# Nanobody edits against a Propionibacterium ImmA/IrrE family metallo-endopeptidase

Target, possibly a single domain of the enzyme: MHLDDERWAVELAVLPGAQAGRVDWARHAVVVDRRLSQVQRRCTVAHELVHVERGPVPDDPWLRTREERAVEAEAARRLIELDALADALAWSDRPAEVAEELWVDVQLLGARVAGLSEGERAWLAERLGEE

Starting nanobody, numbered sequentially along the chain: QVQLVEYGGGSVQAGGYLRLSCVASGSIYDILSIGWYRQAPGKERELVASITLAGRTSYADSVKGRFTISRDNAKNTVYLQMNSLKPEDTAVYYCAAQLLSTMTYAYWGQGTQVTVSS

Co-folded model of the target and the binder:
């Protein structure tokens, strides 16, 4: 069996409560709340696509929380390249301004900086110190 | 894992000058910026000046033109040159480090007293 024809659709809908997005495994769809801003939608789609790649989350609340953090960290790495982060930090040290420059929400920016490796932090420090 | 130590406080007459130093040690690659804050008795702590790794500086309106923040990367030290001091500059001055990993000011020095008499 080959999976070359697997496709996932991105759909907009009104989702219940404060839910920003979800994966519908049966329909192969990522469903995103249509009331989100453009930036929120971008971040939510990236987050849900990582779920698609990693498979359904565990039912256990503790394992689910850990999986959600891993998914958010990966989505942040995809939307925020290290070079782009360096350029944004050269212009501003304020999270909201940096997030706006990178076209992400502040939560995703937080995930990106929290997930920096020791080598990435050293690289950033050297890059930003070059003038 | 960042330590900050302030130096250079003291007493001077109005119109005088002082230079404060903030020496950073520990995980210095996690420092995005260093800020100087001050707190006078009965008042809230306020940001006075800050400097980022990229060299971008910022100043409170009350000190612009009188105070200058600078950095010596070789010594991991940030300086605050305070000129034309006024009695209202009297306060405990603290340096603080904004961390790259959180983008918040998470580490603070113990503070150094600056007293400006009339």
């Amino acid at each position: 069996m080959h999976l070359d024809d697997e496709r996932w659709a991105v759909e907009l809908a009104v989702l219940p409560g404060a839910q920003a997005g979800r994966v519908d495994w049966a329909r192969h769809a990522v469903v995103v709340d249509r009331r989100l801003s453009q930036v929120q939608r971008r971040c939510t789609v990236a987050h849900e696509l990582v779920h698609v790649e990693r498979g359904p989350v565990p039912d256990d609340p503790w394992l689910r929380t850990r999986e959600e953090r891993a998914v958010e960290a990966e989505a942040a790495r995809r939307l925020i390249e290290l070079d782009a982060l360096a350029d944004a930090l050269a212009w501003s040290d304020r999270p909201a301004e940096v997030a706006e420059e990178l076209w992400v929400d502040v939560q995703l920016l937080g995930a990106r900086v929290a997930g920096l490796s020791e080598g990435e932090r050293a690289w950033l420090a050297e890059r930003l110190g070059e003038e | 894992q960042v330590q900050l130590v302030e130096y250079g406080g003291g007493s001077v007459q109005a119109g005088g000058y002082l230079r404060l130093s903030c020496v950073a040690s520990g995980s210095i690659y996690d420092i995005l910026s260093i800020g100087w804050y001050r707190q006078a008795p009965g008042k809230e702590r306020e940001l006075v000046a800050s400097i980022t790794l990229a060299g971008r500086t910022s100043y409170a309106d009350s000190v612009k033109g009188r105070f200058t923040i600078s950095r010596d990367n070789a010594k991991n030290t940030v300086y605050l040159q305070m000129n034309s001091l006024k009695p209202e500059d009297t306060a405990v001055y603290y340096c603080a480090a904004q961390l790259l990993s959180t983008m918040t000011y998470a580490y603070w020095g113990q503070g150094t007293q600056v007293t400006v008499s009339s």

Every structure and binding outcome described here is predicted by computation rather than measured.

## CDR3 and the CDR2 flank

The first variant changes binder Gly55 to Arg in CDR2 and Met103 to Phe in CDR3. Gly55 has no steady contact, while Met103 lies against target Pro95, Val98, Leu109 and Val113. The variant is predicted to bind more tightly than the starting design and becomes the incumbent.

Arg55 hydrogen-bonds to the target's Gly129 backbone and forms a salt bridge with Glu131. Phe103 trades target Val98 for Leu89, and its ring plausibly suits this hydrophobic patch. Elsewhere, binder Asp30 pairs with target Arg121, binder Ser33 hydrogen-bonds to target Asp93, and binder Leu100 leaves Arg121. Either edit could account for the gain.

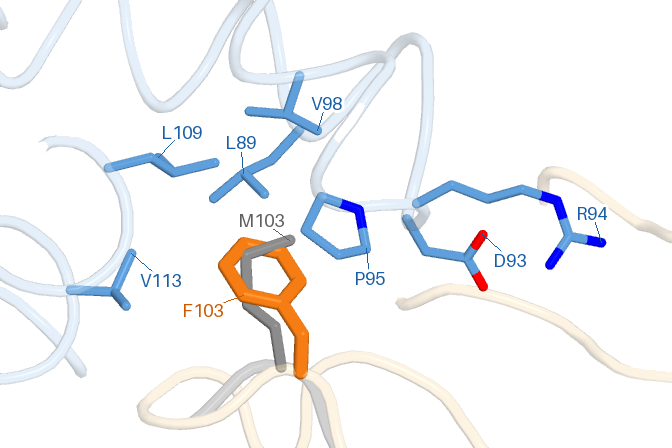
Met103 to Phe near target Leu89, Pro95, Leu109 and Val113, with the old side chain gray, the new one orange and target residues blue. Here and below, any dashes link polar atoms that lie close in one sampled model; the text follows the consensus of the predictions, so the two can differ.

Ser58 to Trp in CDR2 is paired with Phe103 to Thr. Ser58 grazes target Arg94, and Phe103 occupies the hydrophobic patch. The predicted complex is far looser than the incumbent's, with no reliable pose. Threonine may be too small and polar for the patch, or tryptophan may crowd the flank.

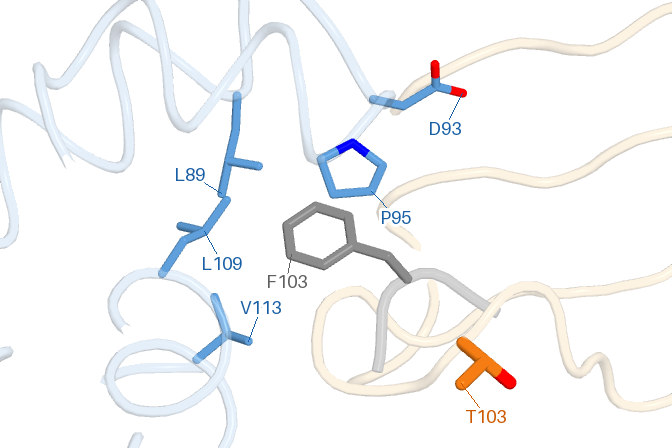
Phe103 to Thr, overlaid on the incumbent's pose, near target Leu89, Pro95, Leu109 and Val113.

Leu100 to Val and Phe103 to Trp both alter CDR3, where Leu100 touches target Leu89 and Leu116 beside the Phe103 patch. One would expect this variant to bind far more weakly than the incumbent. Its placement is uncertain, perhaps because valine falls short or tryptophan overfills the site.

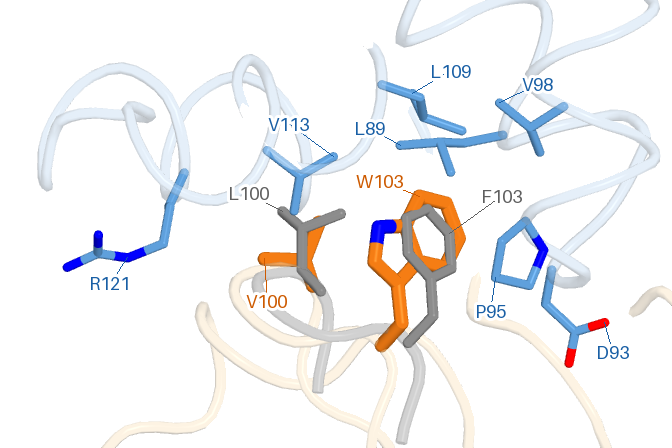
Leu100 to Val and Phe103 to Trp near target Leu89, Pro95, Val113 and Arg121.

In CDR2, Thr52 to Tyr and Ala54 to Met replace residues resting on target Asp93 and Ala90, respectively. With these edits, the binder ends up much worse in predicted binding and finds no dependable position. Both side chains grow considerably, suggesting limited room here.

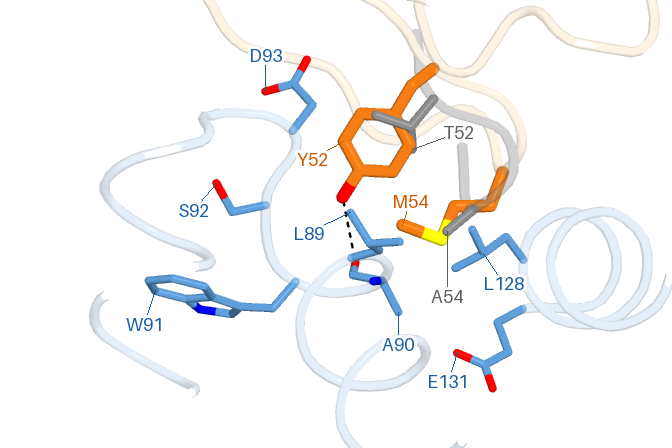
Thr52 to Tyr and Ala54 to Met near target Ala90, Asp93 and Leu128.

## The target's C-terminal helix and nearby surface

Asp30 to Asn in CDR1 accompanies Leu53 to Arg in CDR2. Asp30 pairs with target Arg121 but also sits near the like-charged Glu118, while Leu53 contacts target Ala125 and Leu128. Of the incumbent and this variant, the better predicted binder is the variant, so both edits carry forward.

Asn30 still touches Arg121 without the salt bridge, and Arg53 keeps leucine's partners, presumably through its aliphatic stem. Binder Arg55 loses target Glu131. Relief of repulsion or added positive charge near an acidic target may help, but the edits are not separated.

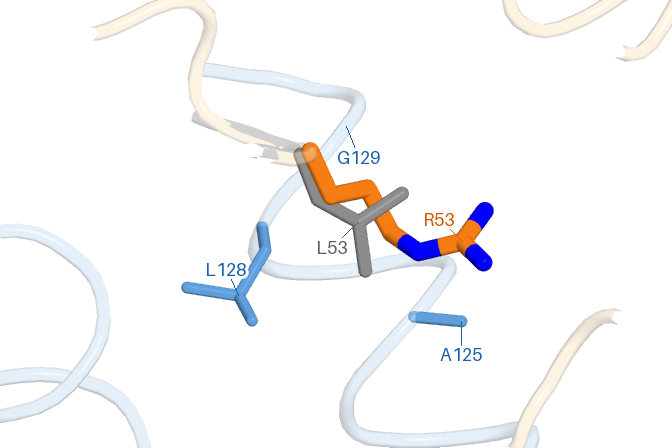
Leu53 to Arg near target Ala125, Leu128 and Gly129.

Tyr29 to Phe in CDR1 comes with Arg56 to Asn in CDR2. Tyr29 lies along target Arg121, Ala122 and Ala125, while Arg56 rests on target Trp91 and hydrogen-bonds to its backbone. The variant is expected to bind far less tightly than the incumbent, and no trustworthy pose emerges. Asparagine may lack arginine's reach, although an effect of the lost hydroxyl cannot be excluded.

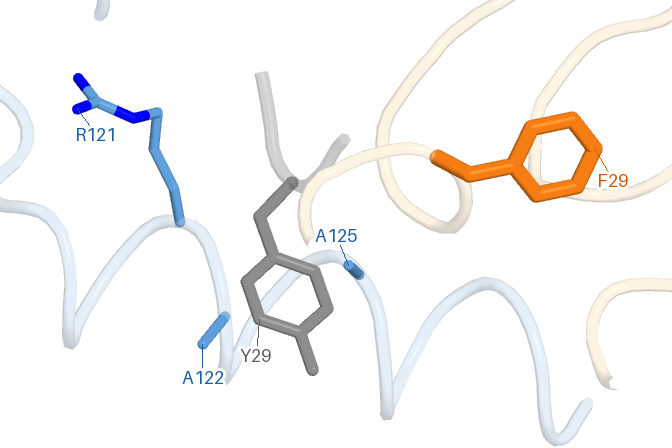
Tyr29 to Phe, overlaid on the incumbent's pose, near target Arg121, Ala122 and Ala125.

Ser101 to Met and Phe103 to Leu alter a light CDR3 contact with target Val113 and Ala114, along with the ring in the hydrophobic patch. The modelled complex is much looser than the incumbent's, and its geometry is unresolved. Methionine might crowd the helix, or leucine might fill the patch less well.

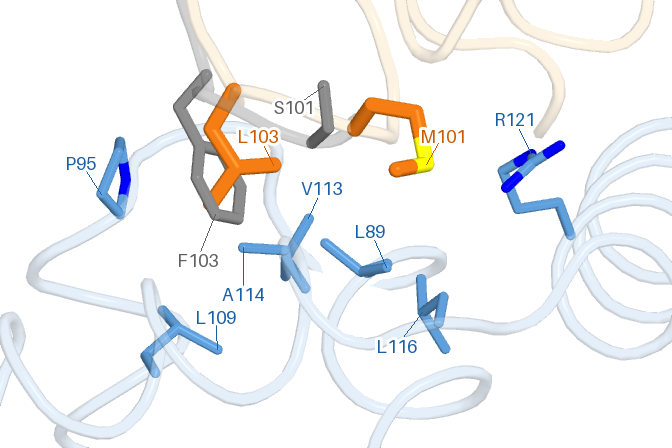
Ser101 to Met and Phe103 to Leu near target Leu109, Val113 and Ala114.

## The loop around target Asp93

Ser33 to Arg in CDR1 and Arg55 to Asn change residues that hydrogen-bond to target Asp93 and the Gly129 backbone, respectively. One would expect far weaker binding than with the incumbent. No convincing pose is found. Despite its complementary charge, arginine may not fit where serine does, and Asn55 may fall short of Gly129.

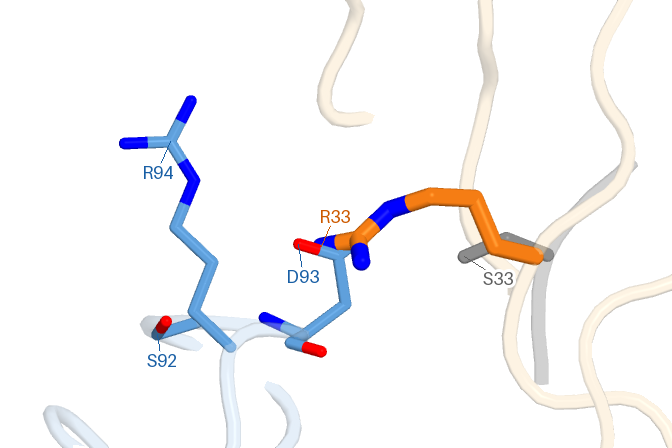
Ser33 to Arg, overlaid on the incumbent's pose, near target Ser92, Asp93 and Arg94.

Thr52 to Ser trims a side chain touching target Asp93, while Phe103 to Asp changes the occupant of the hydrophobic patch. Here the binder ends up far worse in predicted binding, without a settled orientation. The likelier cause is the cost of burying a carboxylate among nonpolar residues.

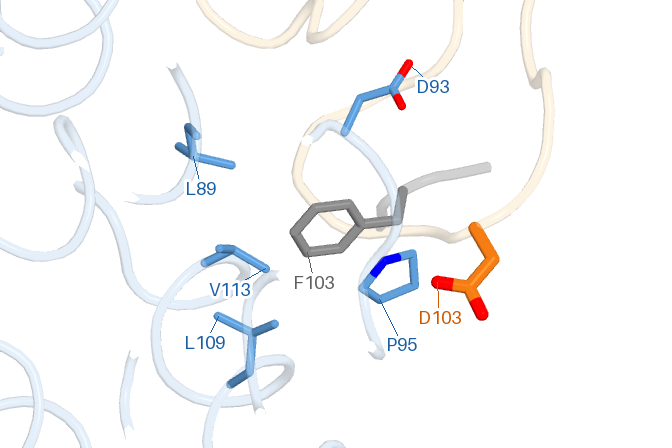
Phe103 to Asp, overlaid on the incumbent's pose, near target Leu89, Pro95, Leu109 and Val113.

Thr52 to Tyr is next combined with Arg55 to Asn, altering the contacts with target Asp93 and Gly129. Of the two designs, the better predicted binder is the incumbent, by a wide margin. The variant cannot be placed reliably. Each edit has already appeared in a similarly poor variant, which casts suspicion on both without isolating either.

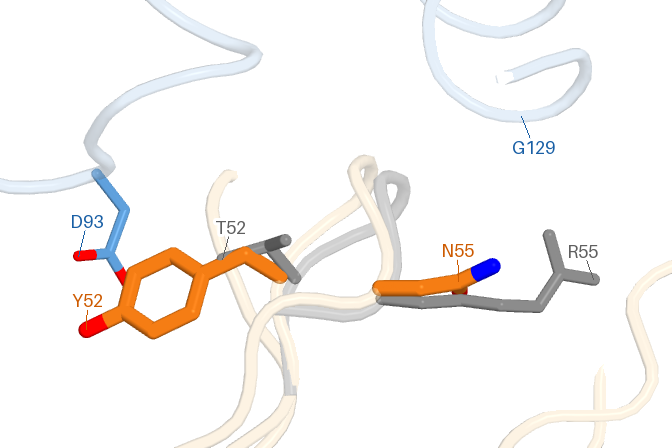
Thr52 to Tyr and Arg55 to Asn, overlaid on the incumbent's pose, near target Asp93 and Gly129.

Leu32 to Pro in CDR1 joins Arg56 to Leu. Leu32 contacts target Leu89 and Asp93, and Arg56 engages target Trp91. The variant is predicted to bind far less tightly than the incumbent and lacks a credible pose. Proline may distort CDR1, and leucine's side chain cannot donate arginine's hydrogen bond.

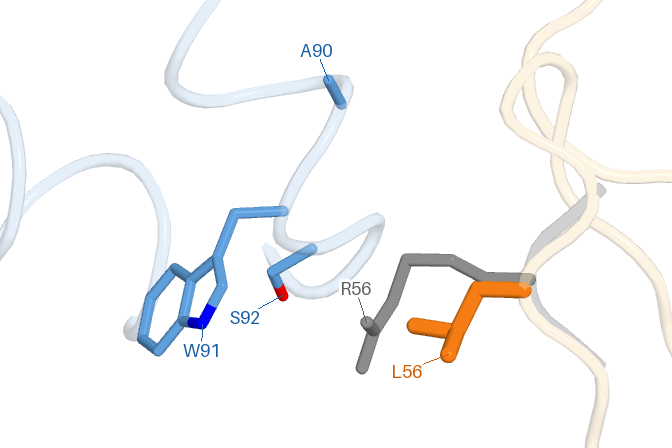
Arg56 to Leu, overlaid on the incumbent's pose, near target Ala90, Trp91 and Ser92.

## The CDR1 edge and the polar contacts

Tyr29 to Asp replaces the ring against target Arg121, Ala122 and Ala125, while Thr52 to Ser shortens the neighbor of target Asp93. The predicted complex is tighter than the incumbent's, and this variant takes its place.

Asp29 keeps both alanine contacts, Ser52 only brushes Asp93, and binder Leu100 gains target Leu124. These contacts do not clearly explain the improvement. Serine is evidently tolerated at 52, which points to Asp103 as the problem in the earlier pairing.

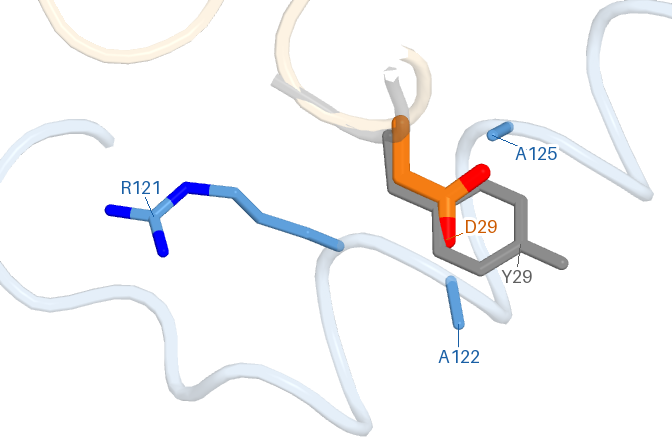
Tyr29 to Asp near target Arg121, Ala122 and Ala125.

Ala54 to Val is paired with Arg56 to Ala. Ala54 touches target Ala90, and in the present incumbent Arg56 rests on target Ser92 and forms a salt bridge with Asp93. One would expect the variant to bind much more weakly. Val54 adds target Leu128, but Ala56 has no steady partner and binder Arg55 loses its bond to target Gly129. The lost polar interactions probably outweigh the extra packing.

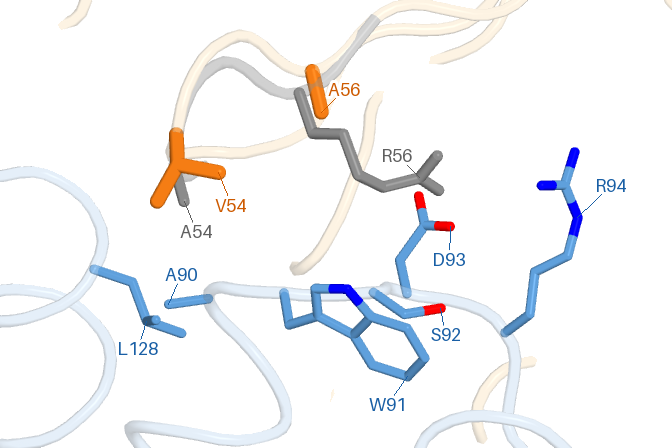
Ala54 to Val and Arg56 to Ala near target Ala90, Ser92, Asp93 and Leu128.

Gln98 to Glu in CDR3 accompanies Phe103 to Leu. Gln98 hydrogen-bonds to the target's Asp93 backbone, and Phe103 fills the hydrophobic patch. As for this pair, predicted binding ends up far worse than the incumbent's.

Glu98 brings negative charge close to Asp93, and Leu103 keeps the patch except for Leu89. Binder Leu100 trades target Leu116 for Ala125, while binder Asp29 and Arg55 lose target Ala122 and Gly129, respectively. Repulsion and thinner packing may both contribute.

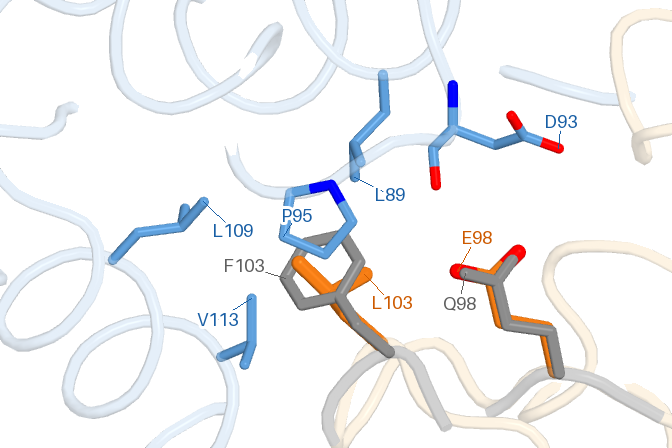
Gln98 to Glu and Phe103 to Leu near target Leu89, Asp93, Pro95 and Val113.

Ser52 to Arg and Ser58 to Leu change one residue that skims target Asp93 and another with no steady contact. Of the two designs, the incumbent is by far the better predicted binder. The variant has no well-defined pose, possibly because arginine, like tyrosine, is too bulky at 52, though Leu58 may share the blame.

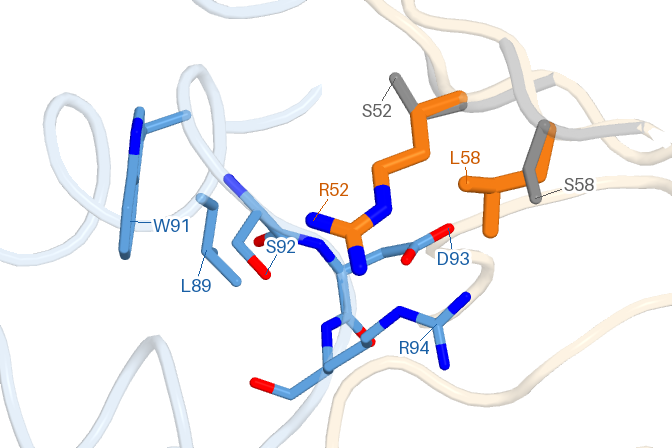
Ser52 to Arg and Ser58 to Leu, overlaid on the incumbent's pose, near target Ser92, Asp93 and Arg94.

Asp29 to Ser and Arg55 to Gly alter the packing on target Ala122 and Ala125 and the hydrogen bond to target Gly129. The variant is expected to bind less tightly than the incumbent. Ser29 only grazes Arg121 and the two alanines, and Gly55 has no lasting contact, so a weaker hold on the helix is the probable reason.

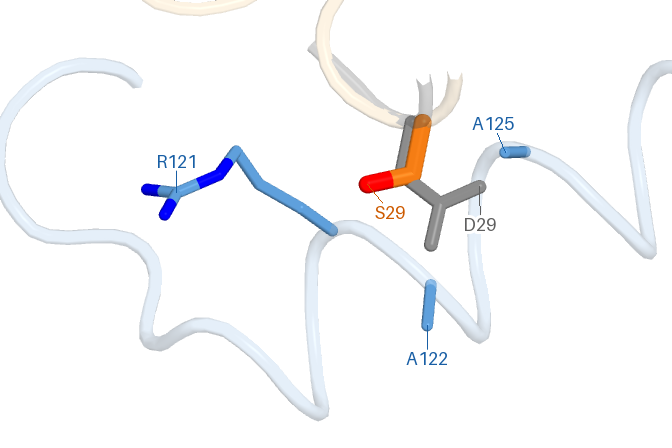
Asp29 to Ser near target Arg121, Ala122 and Ala125.

## What the target wants from a binder

The best design overall carries Tyr29 to Asp, Asp30 to Asn, Thr52 to Ser, Leu53 to Arg, Gly55 to Arg and Met103 to Phe. It is predicted to bind far better than the starting nanobody, with a confidently modelled interface.

Final sequence: QVQLVEYGGGSVQAGGYLRLSCVASGSIDNILSIGWYRQAPGKERELVASISRARRTSYADSVKGRFTISRDNAKNTVYLQMNSLKPEDTAVYYCAAQLLSTFTYAYWGQGTQVTVSS

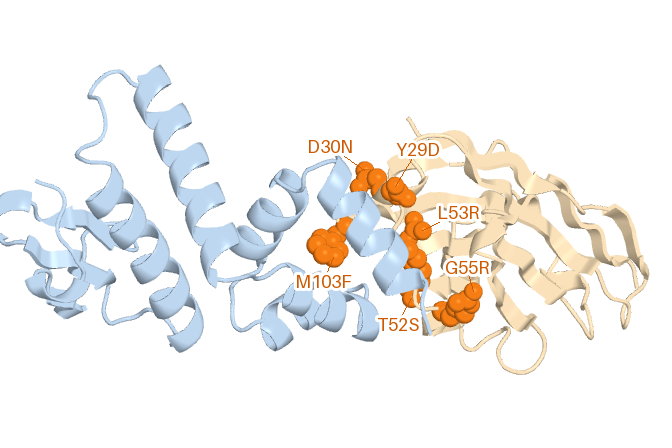
The final complex, with the target pale blue, the binder pale orange and side chains that differ from the start as orange spheres.

Because edits come in pairs, individual preferences remain inferences. The predictions favor a hydrophobic CDR3, with Phe103 against target Leu89, Pro95, Leu109 and Val113, and Leu100 against target Leu116, Arg121 and Leu124. Around target Asp93, they favor packing from binder Leu32, hydrogen bonds from Ser33 and Gln98, and a salt bridge from Arg56. Along the target's C-terminal helix, they favor compact polar residues at binder positions 29 and 30, a long side chain at 53, and Arg55 reaching the target's Gly129 backbone.

The predictions argue against bulk at binder positions 33, 52, 54 and 58, shortening Arg55 or Arg56, adding negative charge beside target Asp93, and placing a small polar or charged residue at binder position 103.